# Side-chain edits in a minibinder against ribonuclease VapC

The target is the bacterial ribonuclease VapC: MVLVDTSVWVAHFRDGSPGLAALLNDGRVMCHPLIVGELACGNLKDRAVILTHLQLLPMSTEAEHHEVLAFIENHHLMGKGLGYVDMHLLASAALTGVPLWTFDKKLAQASDILGIKFTSPKNPS

The starting design is a 91-residue minibinder: PPRYLKEAYEIFEKVIENLKKDKEKAIELGIEAAYVLANNATDPENRKMDLLIAKEFKSIKTVKDEDEKEVYLELMANFLRFHIQKVEAQA

Predicted complex (target, then binder):
């Protein structure tokens, strides 16, 4: 299972992503309520349909606010250009025991430091 | 695994084979897999989910844009495979 960040979803909706398509076909994609929320803040075609289908994806375990604050302190994640949503995604991926896939460089670097970075070993197929 | 779960997996593989090439066929196969699960469900929550999956595959028929159909089929394929695995783990 792979937790797929908003940046990857946006790229898939805009241009297609062979890597994400392959993970979806294998049933390996997880989502997060905050990722659904971030996508909902954008311009979605057929909003009701896409948001309904996204919410059918398996959801990662959500960390509570106080657990995210402790996670930031314990892993020294402050001051790295990460947003609070990014911190939630890192904490949820770690708690669920799954890698996080993102196109955001700073979030990918943090994922790598935490040992939860998703790396596609080769082209999908 | 129980015979009906093996059948559901076999139908799912055909969904993936047709997803890009024949989206109408992929939709009908997804509906078929969902009804195989629903007809054999012993847990009411699983049966409710099986019928929801069938409904959501049917809704894709009304989508006109072929690229959007492909995205919706990909999302439903991920959910269907995950759900079959979940039902299997309960067996």

All structures and binding outcomes described here are computed predictions, not experimental measurements.

## Asn78 to Gln

The Asn78 to Gln variant is predicted to bind more weakly than the starting design, which is the template until a better variant replaces it. On binder helix 4, Asn78 hydrogen-bonds to the backbone of target Arg28 and Val29 and rests against Leu24, Gly27 and Leu57. Glutamine's extra methylene may push the amide out of register, although the variant has no reliable modelled pose to confirm this.

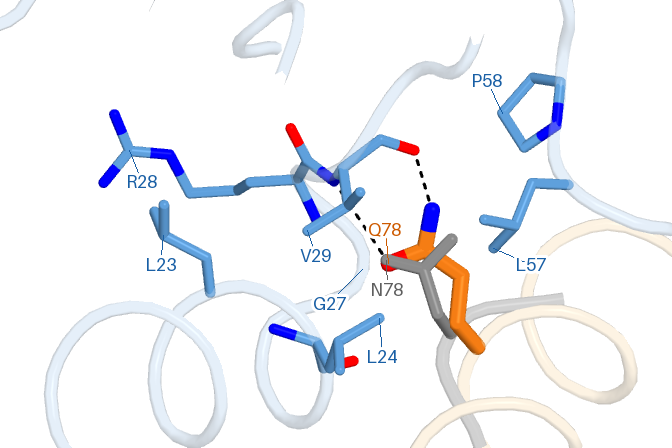
Asn78 to Gln, with the old side chain in gray, the new one in orange and target residues, including Leu24, Arg28 and Val29, in blue. In every panel, a dashed line is a polar contact in that particular model; the text goes by what most predictions agree on, which may be fewer bonds.

## Asn78 to Ser

With Asn78 to Ser in place, the binder is expected to hold the target more loosely than the template does. Its placement is uncertain, but serine may be too short to reach the backbone groups that asparagine engages. Together with the glutamine result, this suggests a need for an amide at a particular distance.

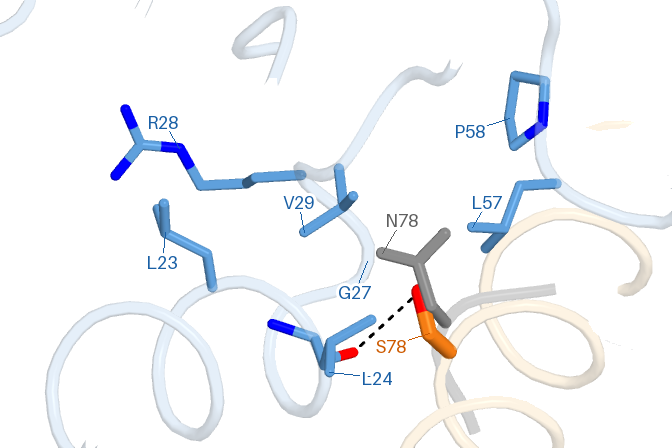
Asn78 to Ser beside target Gly27, Arg28 and Val29.

## Glu74 to Tyr

By the model's reckoning, Glu74 to Tyr gives a weaker binder than the template. Glu74, on helix 4, hydrogen-bonds to target His12 and lies against Ala21 and Leu24. A bulky phenol plausibly cannot reproduce the carboxylate's bond, though the new contacts cannot be assigned with confidence.

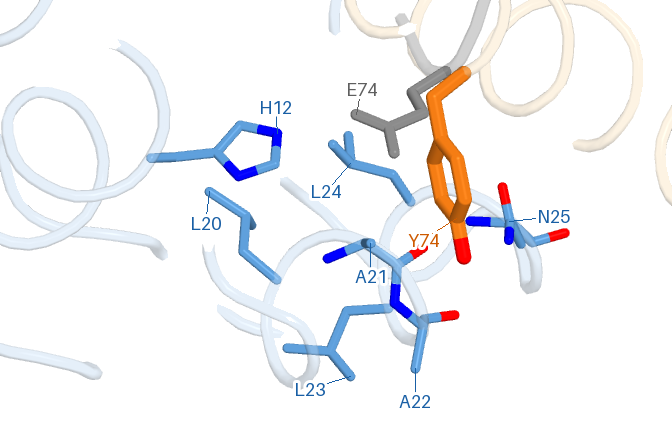
Glu74 to Tyr, laid onto the template's pose, near target His12, Ala21 and Leu24.

## Leu75 to Tyr

Relative to the template, the Leu75 to Tyr variant is predicted to bind worse. Leu75 projects from helix 4 into a largely hydrophobic patch formed by target Trp9, His53 and Leu57. No dependable complex emerges for the variant, so crowding by the larger ring is only an inference.

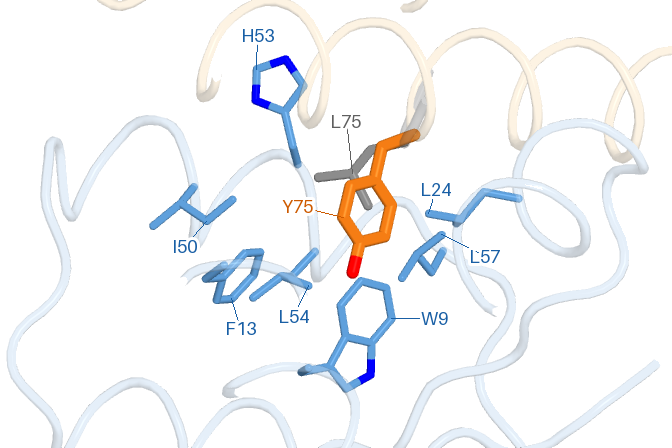
Leu75 to Tyr, superimposed on the template's pose, among target Trp9, His53 and Leu57.

## Phe12 to Tyr

Following the binder edit Phe12 to Tyr, the complex shows impaired predicted binding. Phe12 sits on helix 1 and only grazes target Asn25. That marginal contact does not explain the cost of an added hydroxyl, and the variant's binding mode is unresolved.

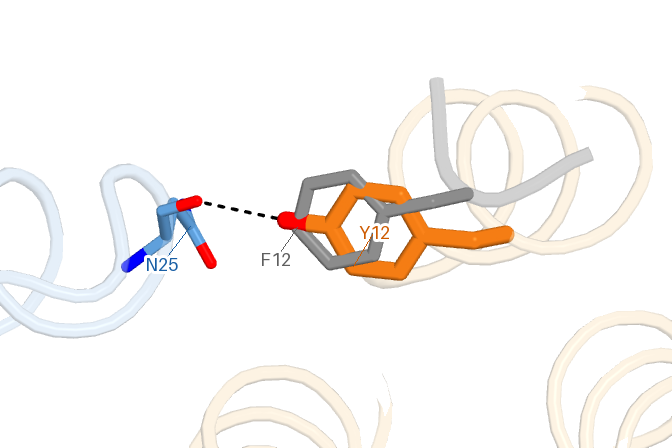
Binder Phe12 to Tyr, shown with target Asn25.

## Leu75 to Lys

The next edit is Leu75 to Lys, and this binder is computed to bind more weakly than the template. The model offers no trustworthy arrangement for it. Putting a charge where leucine meets target Trp9, His53 and Leu57 would probably mean stripping water from lysine without supplying an acidic partner.

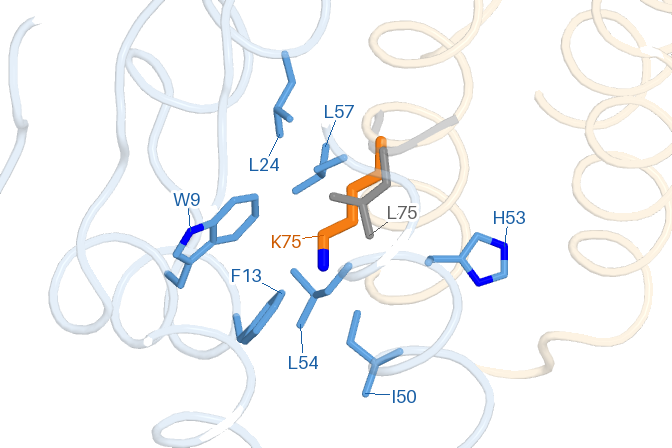
Leu75 to Lys, overlaid on the template's pose, with target Trp9, His53 and Leu57.

## Ala77 to Trp

The binder with Ala77 to Trp is a weaker candidate than the template in the predictions. Ala77, on helix 4, makes only glancing contact with target Leu24. There may be too little room for an indole here, but the modelled complex is too uncertain to show a clash.

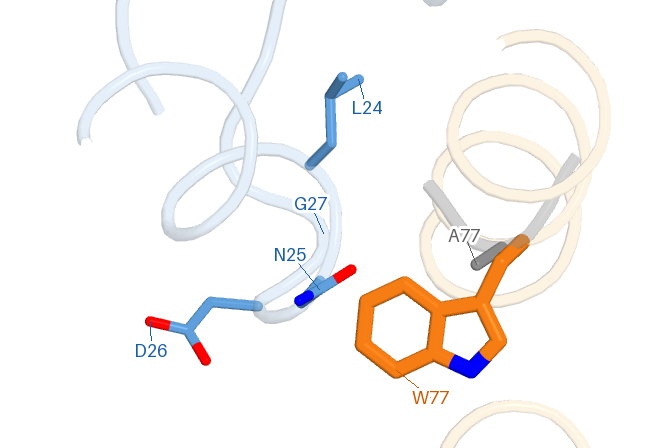
Ala77 to Trp near target Leu24, Asn25 and Asp26.

## Val71 to Met

Once Val71 to Met is made, the binder is expected to bind more loosely, so the starting design remains the template. Val71, on helix 4, sits against the ring of target Phe13. A compact, branched side chain may fit there better than a long, flexible one, although where methionine would lie is unclear.

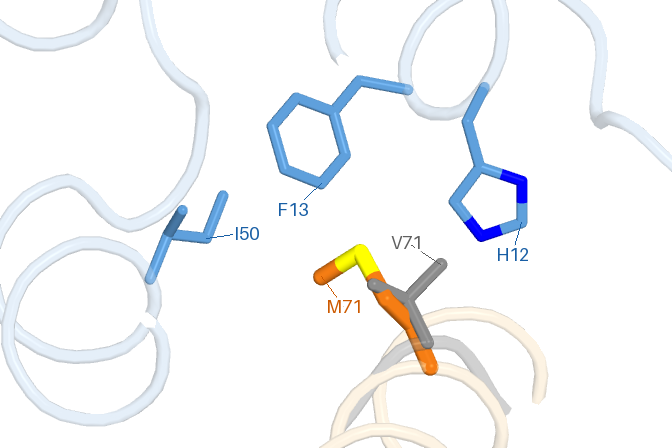
Val71 to Met with target His12, Phe13 and Ile50.

## Asp67 to Arg

The model rates the Asp67 to Arg variant a stronger binder than the template. Aspartate, near the start of helix 4, has no persistent contact with the target, whereas arginine hydrogen-bonds to the backbone of target His12. Arginine is longer and can donate to a carbonyl, and it also removes a negative charge; either difference could contribute. This variant becomes the template.

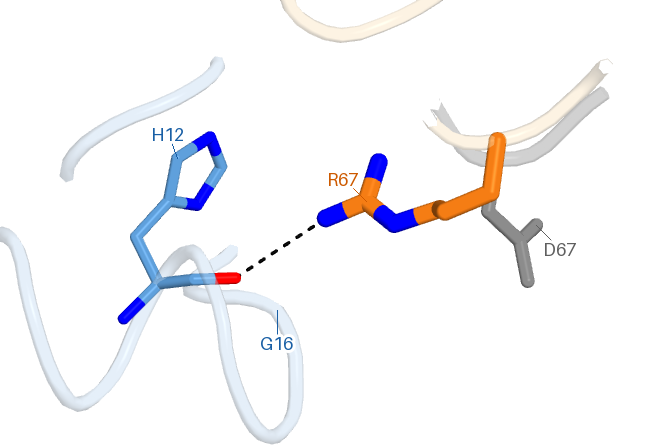
Asp67 to Arg beside target His12 and Gly16.

## Leu75 to Ile

Compared with the template, the Leu75 to Ile variant is predicted to bind better. Isoleucine touches the same target residues as leucine: Trp9, His53 and Leu57. Elsewhere, binder Asp65 gains a salt bridge with target Lys45, binder Glu68 settles against that lysine, and binder Val71 meets target His12. Branching closer to the backbone may seat the helix differently while keeping the patch hydrophobic. Ile75 is carried forward with Arg67.

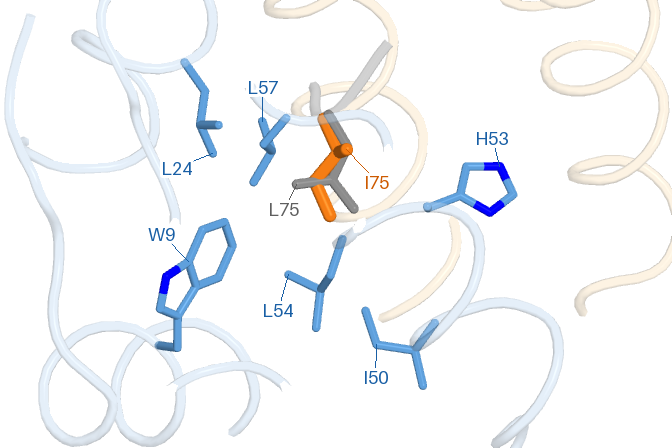
Leu75 to Ile among target Trp9, His53 and Leu57.

## Phe79 to Val

After Phe79 to Val, the complex shows greatly improved predicted binding. Phenylalanine at this helix 4 position leans on target Leu56, while the smaller valine contacts both Leu56 and Leu57. Binder helix 3 also engages further: its Leu52 meets target Leu56, and its Glu56 touches target Thr52 and hydrogen-bonds to His53. The backbone hydrogen bond between binder Asn78 and target Leu24 is lost. The pattern suggests that the aromatic ring holds helix 3 away from the target and that valine lets it approach. Val79 joins the template.

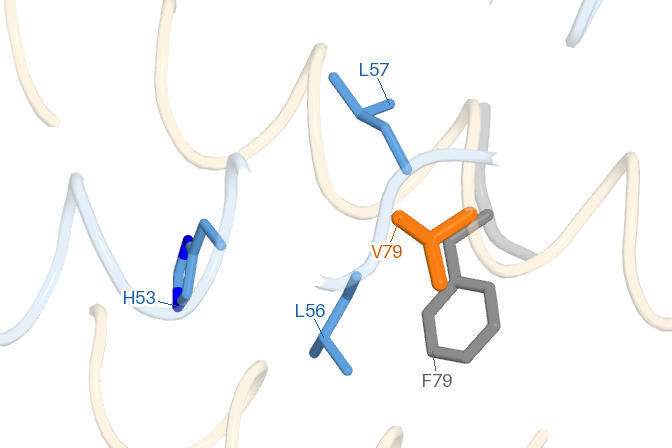
Phe79 to Val with target His53, Leu56 and Leu57.

## Phe82 to Tyr

The Phe82 to Tyr variant is computed to bind about as strongly as the template. Either ring, late in helix 4, lies against target Met1 and Pro58, and the hydroxyl finds no new partner. The template keeps Phe82.

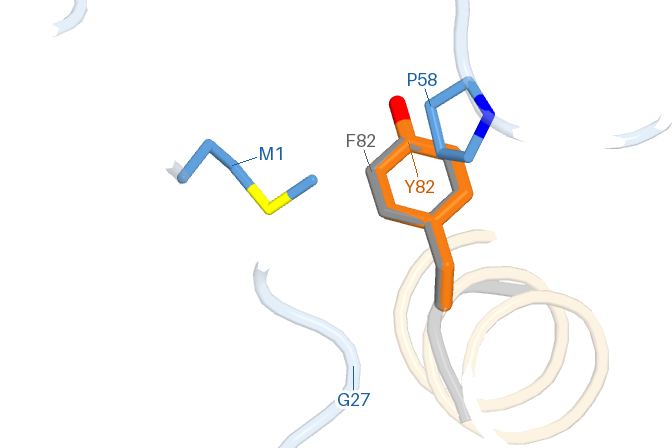
Phe82 to Tyr beside target Met1 and Pro58.

## Glu74 to His

Glu74 to His yields a weaker predicted binder than the template. Histidine preserves the contacts with target Ala21 and Leu24 but loses the hydrogen bond to His12, and the return of the backbone bond between binder Asn78 and target Leu24 evidently does not compensate. As with tyrosine, a ring seems a poor substitute for the carboxylate. Glu74 stays.

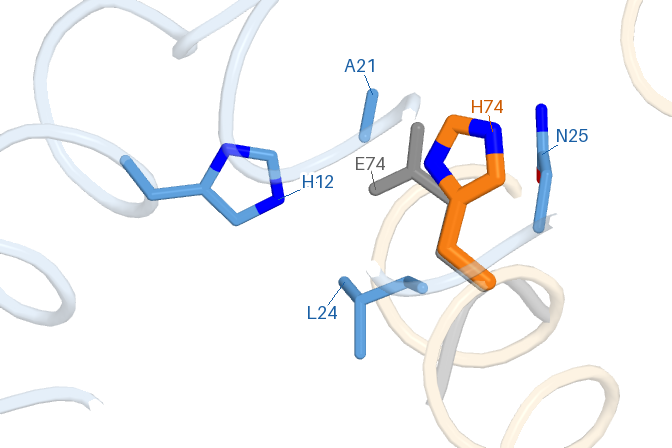
Glu74 to His near target His12, Ala21 and Leu24.

## Arg67 to Gln

With Arg67 to Gln, the binder is expected to bind much as before. The hydrogen bond to the backbone of target His12 gives way to faint contacts along His12 to Gly16. That bond therefore looks dispensable, and the earlier gain may owe as much to removing aspartate as to adding arginine. Arg67 is retained.

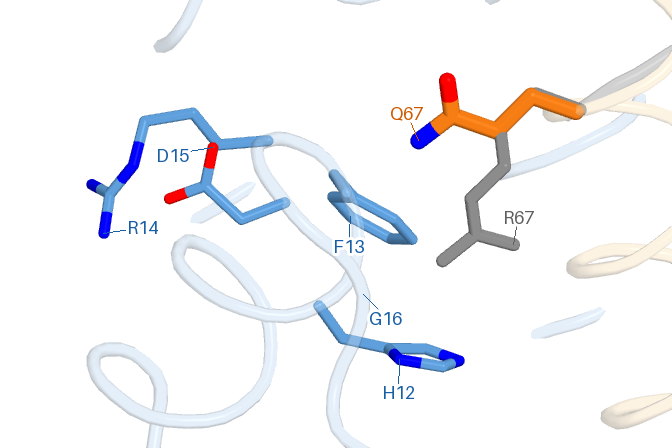
Arg67 to Gln alongside target His12, Phe13, Arg14, Asp15 and Gly16.

## Asn78 to Gln, revisited

In the model's estimate, Asn78 to Gln makes a far weaker binder than the current template. Glutamine keeps asparagine's packing partners and the hydrogen bond to the backbone of target Val29, but loses the bond to Arg28. Binder Leu52, Tyr72 and Val79 also lose touch with target Leu56, Asp46 and Leu57, respectively, while new contacts form at target Val49 and Phe13. The longer side chain appears to shift the binder across the site, and the edit is dropped.

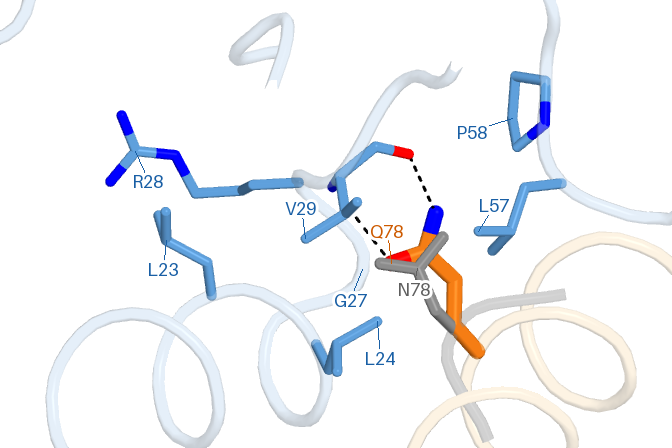
Asn78 to Gln with target Leu24, Arg28, Val29 and Leu57.

## Ile75 to Met

Against the template, the Ile75 to Met variant is predicted to bind worse. Methionine still meets target Trp9 and His53 but exchanges Leu57 for Leu54, and binder Asn78 regains its backbone bond to target Leu24. Hydrophobicity alone seems insufficient here, with isoleucine's compact, less flexible shape probably fitting better. Ile75 is kept.

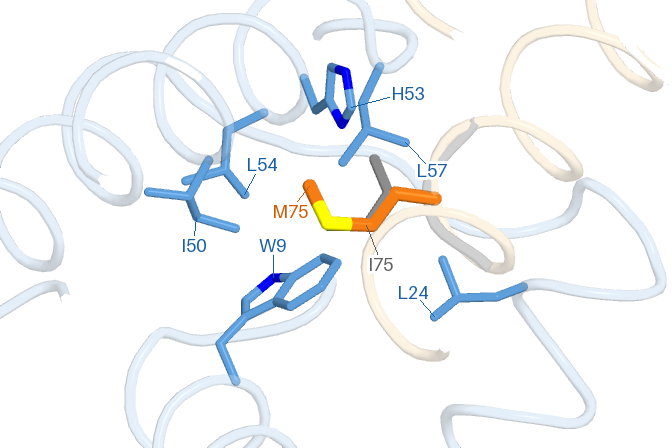
Ile75 to Met among target Trp9, His53, Leu54 and Leu57.

## Tyr72 to Ala

Following Tyr72 to Ala, the modelled complex shows improved binding. Tyrosine on helix 4 contacts target Asp46, Val49 and Ile50, whereas alanine only brushes Ile50 and His53. The preceding binder loop gains contacts instead: Val63 meets target Val49, Lys64 forms a backbone hydrogen bond to target Asp46, and Asp65 rests against target Lys45. Removing the ring plausibly makes room for this loop, and the edit is kept.

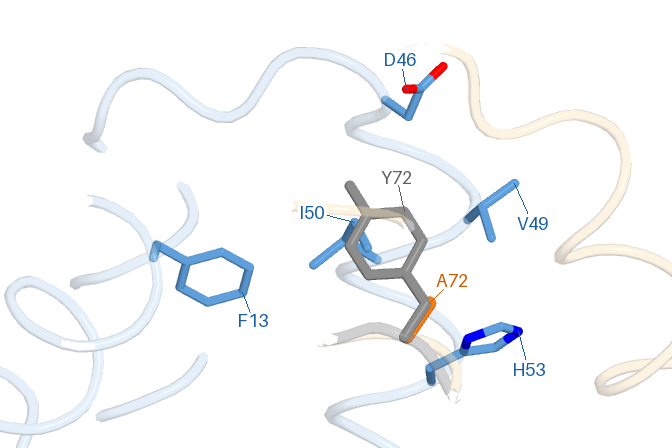
Tyr72 to Ala with target Asp46, Val49, Ile50 and His53.

## The final design and what VapC favors

The best design combines Asp67 to Arg, Tyr72 to Ala, Leu75 to Ile and Phe79 to Val. It is predicted to bind far better than the starting design, and its interface is modelled with confidence.

Final sequence: PPRYLKEAYEIFEKVIENLKKDKEKAIELGIEAAYVLANNATDPENRKMDLLIAKEFKSIKTVKDEREKEVALEIMANVLRFHIQKVEAQA

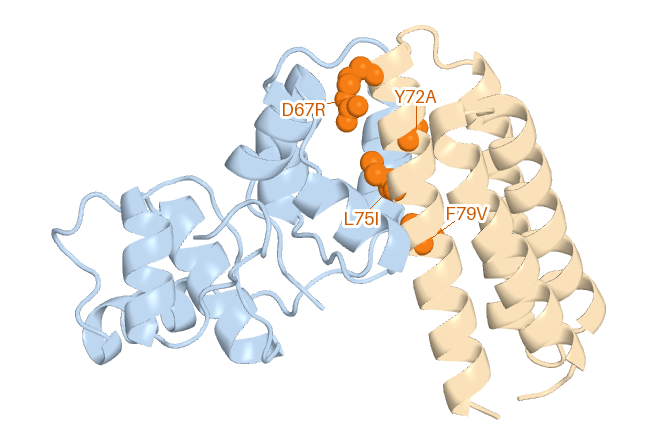
The whole final complex, with the target in pale blue, the binder in pale orange and side chains that differ from the start as orange spheres.

The predictions favor an interface carried by binder helix 4, with precisely placed polar groups. Position 78 is best served by asparagine, which bonds to the backbone of target Arg28 and Val29, and position 74 by glutamate, which bonds to target His12. Changing the reach of the former or replacing the latter with a ring is disfavored.

The hydrophobic positions favor compact, branched side chains: Val71 against target Phe13, Ile75 against target Trp9, His53 and Leu57, and Val79 against target Leu56 and Leu57. Methionine at 71 or 75, and lysine or tyrosine at 75, all lower predicted binding. Small residues are preferred to aromatics at 72 and 79, apparently because they let the binder's loop reach target Lys45, Asp46 and Val49, and its helix 3 reach target His53 and Leu56.

Toward the ends of helix 4 there is more latitude, with arginine or glutamine serving at 67, where aspartate is less favorable, and phenylalanine or tyrosine at 82. Light contact does not guarantee spare room, however, since enlarging binder Phe12 or Ala77 is penalized. Overall, the predictions favor keeping the polar anchors and trimming bulk where it keeps neighboring parts of the binder from the target.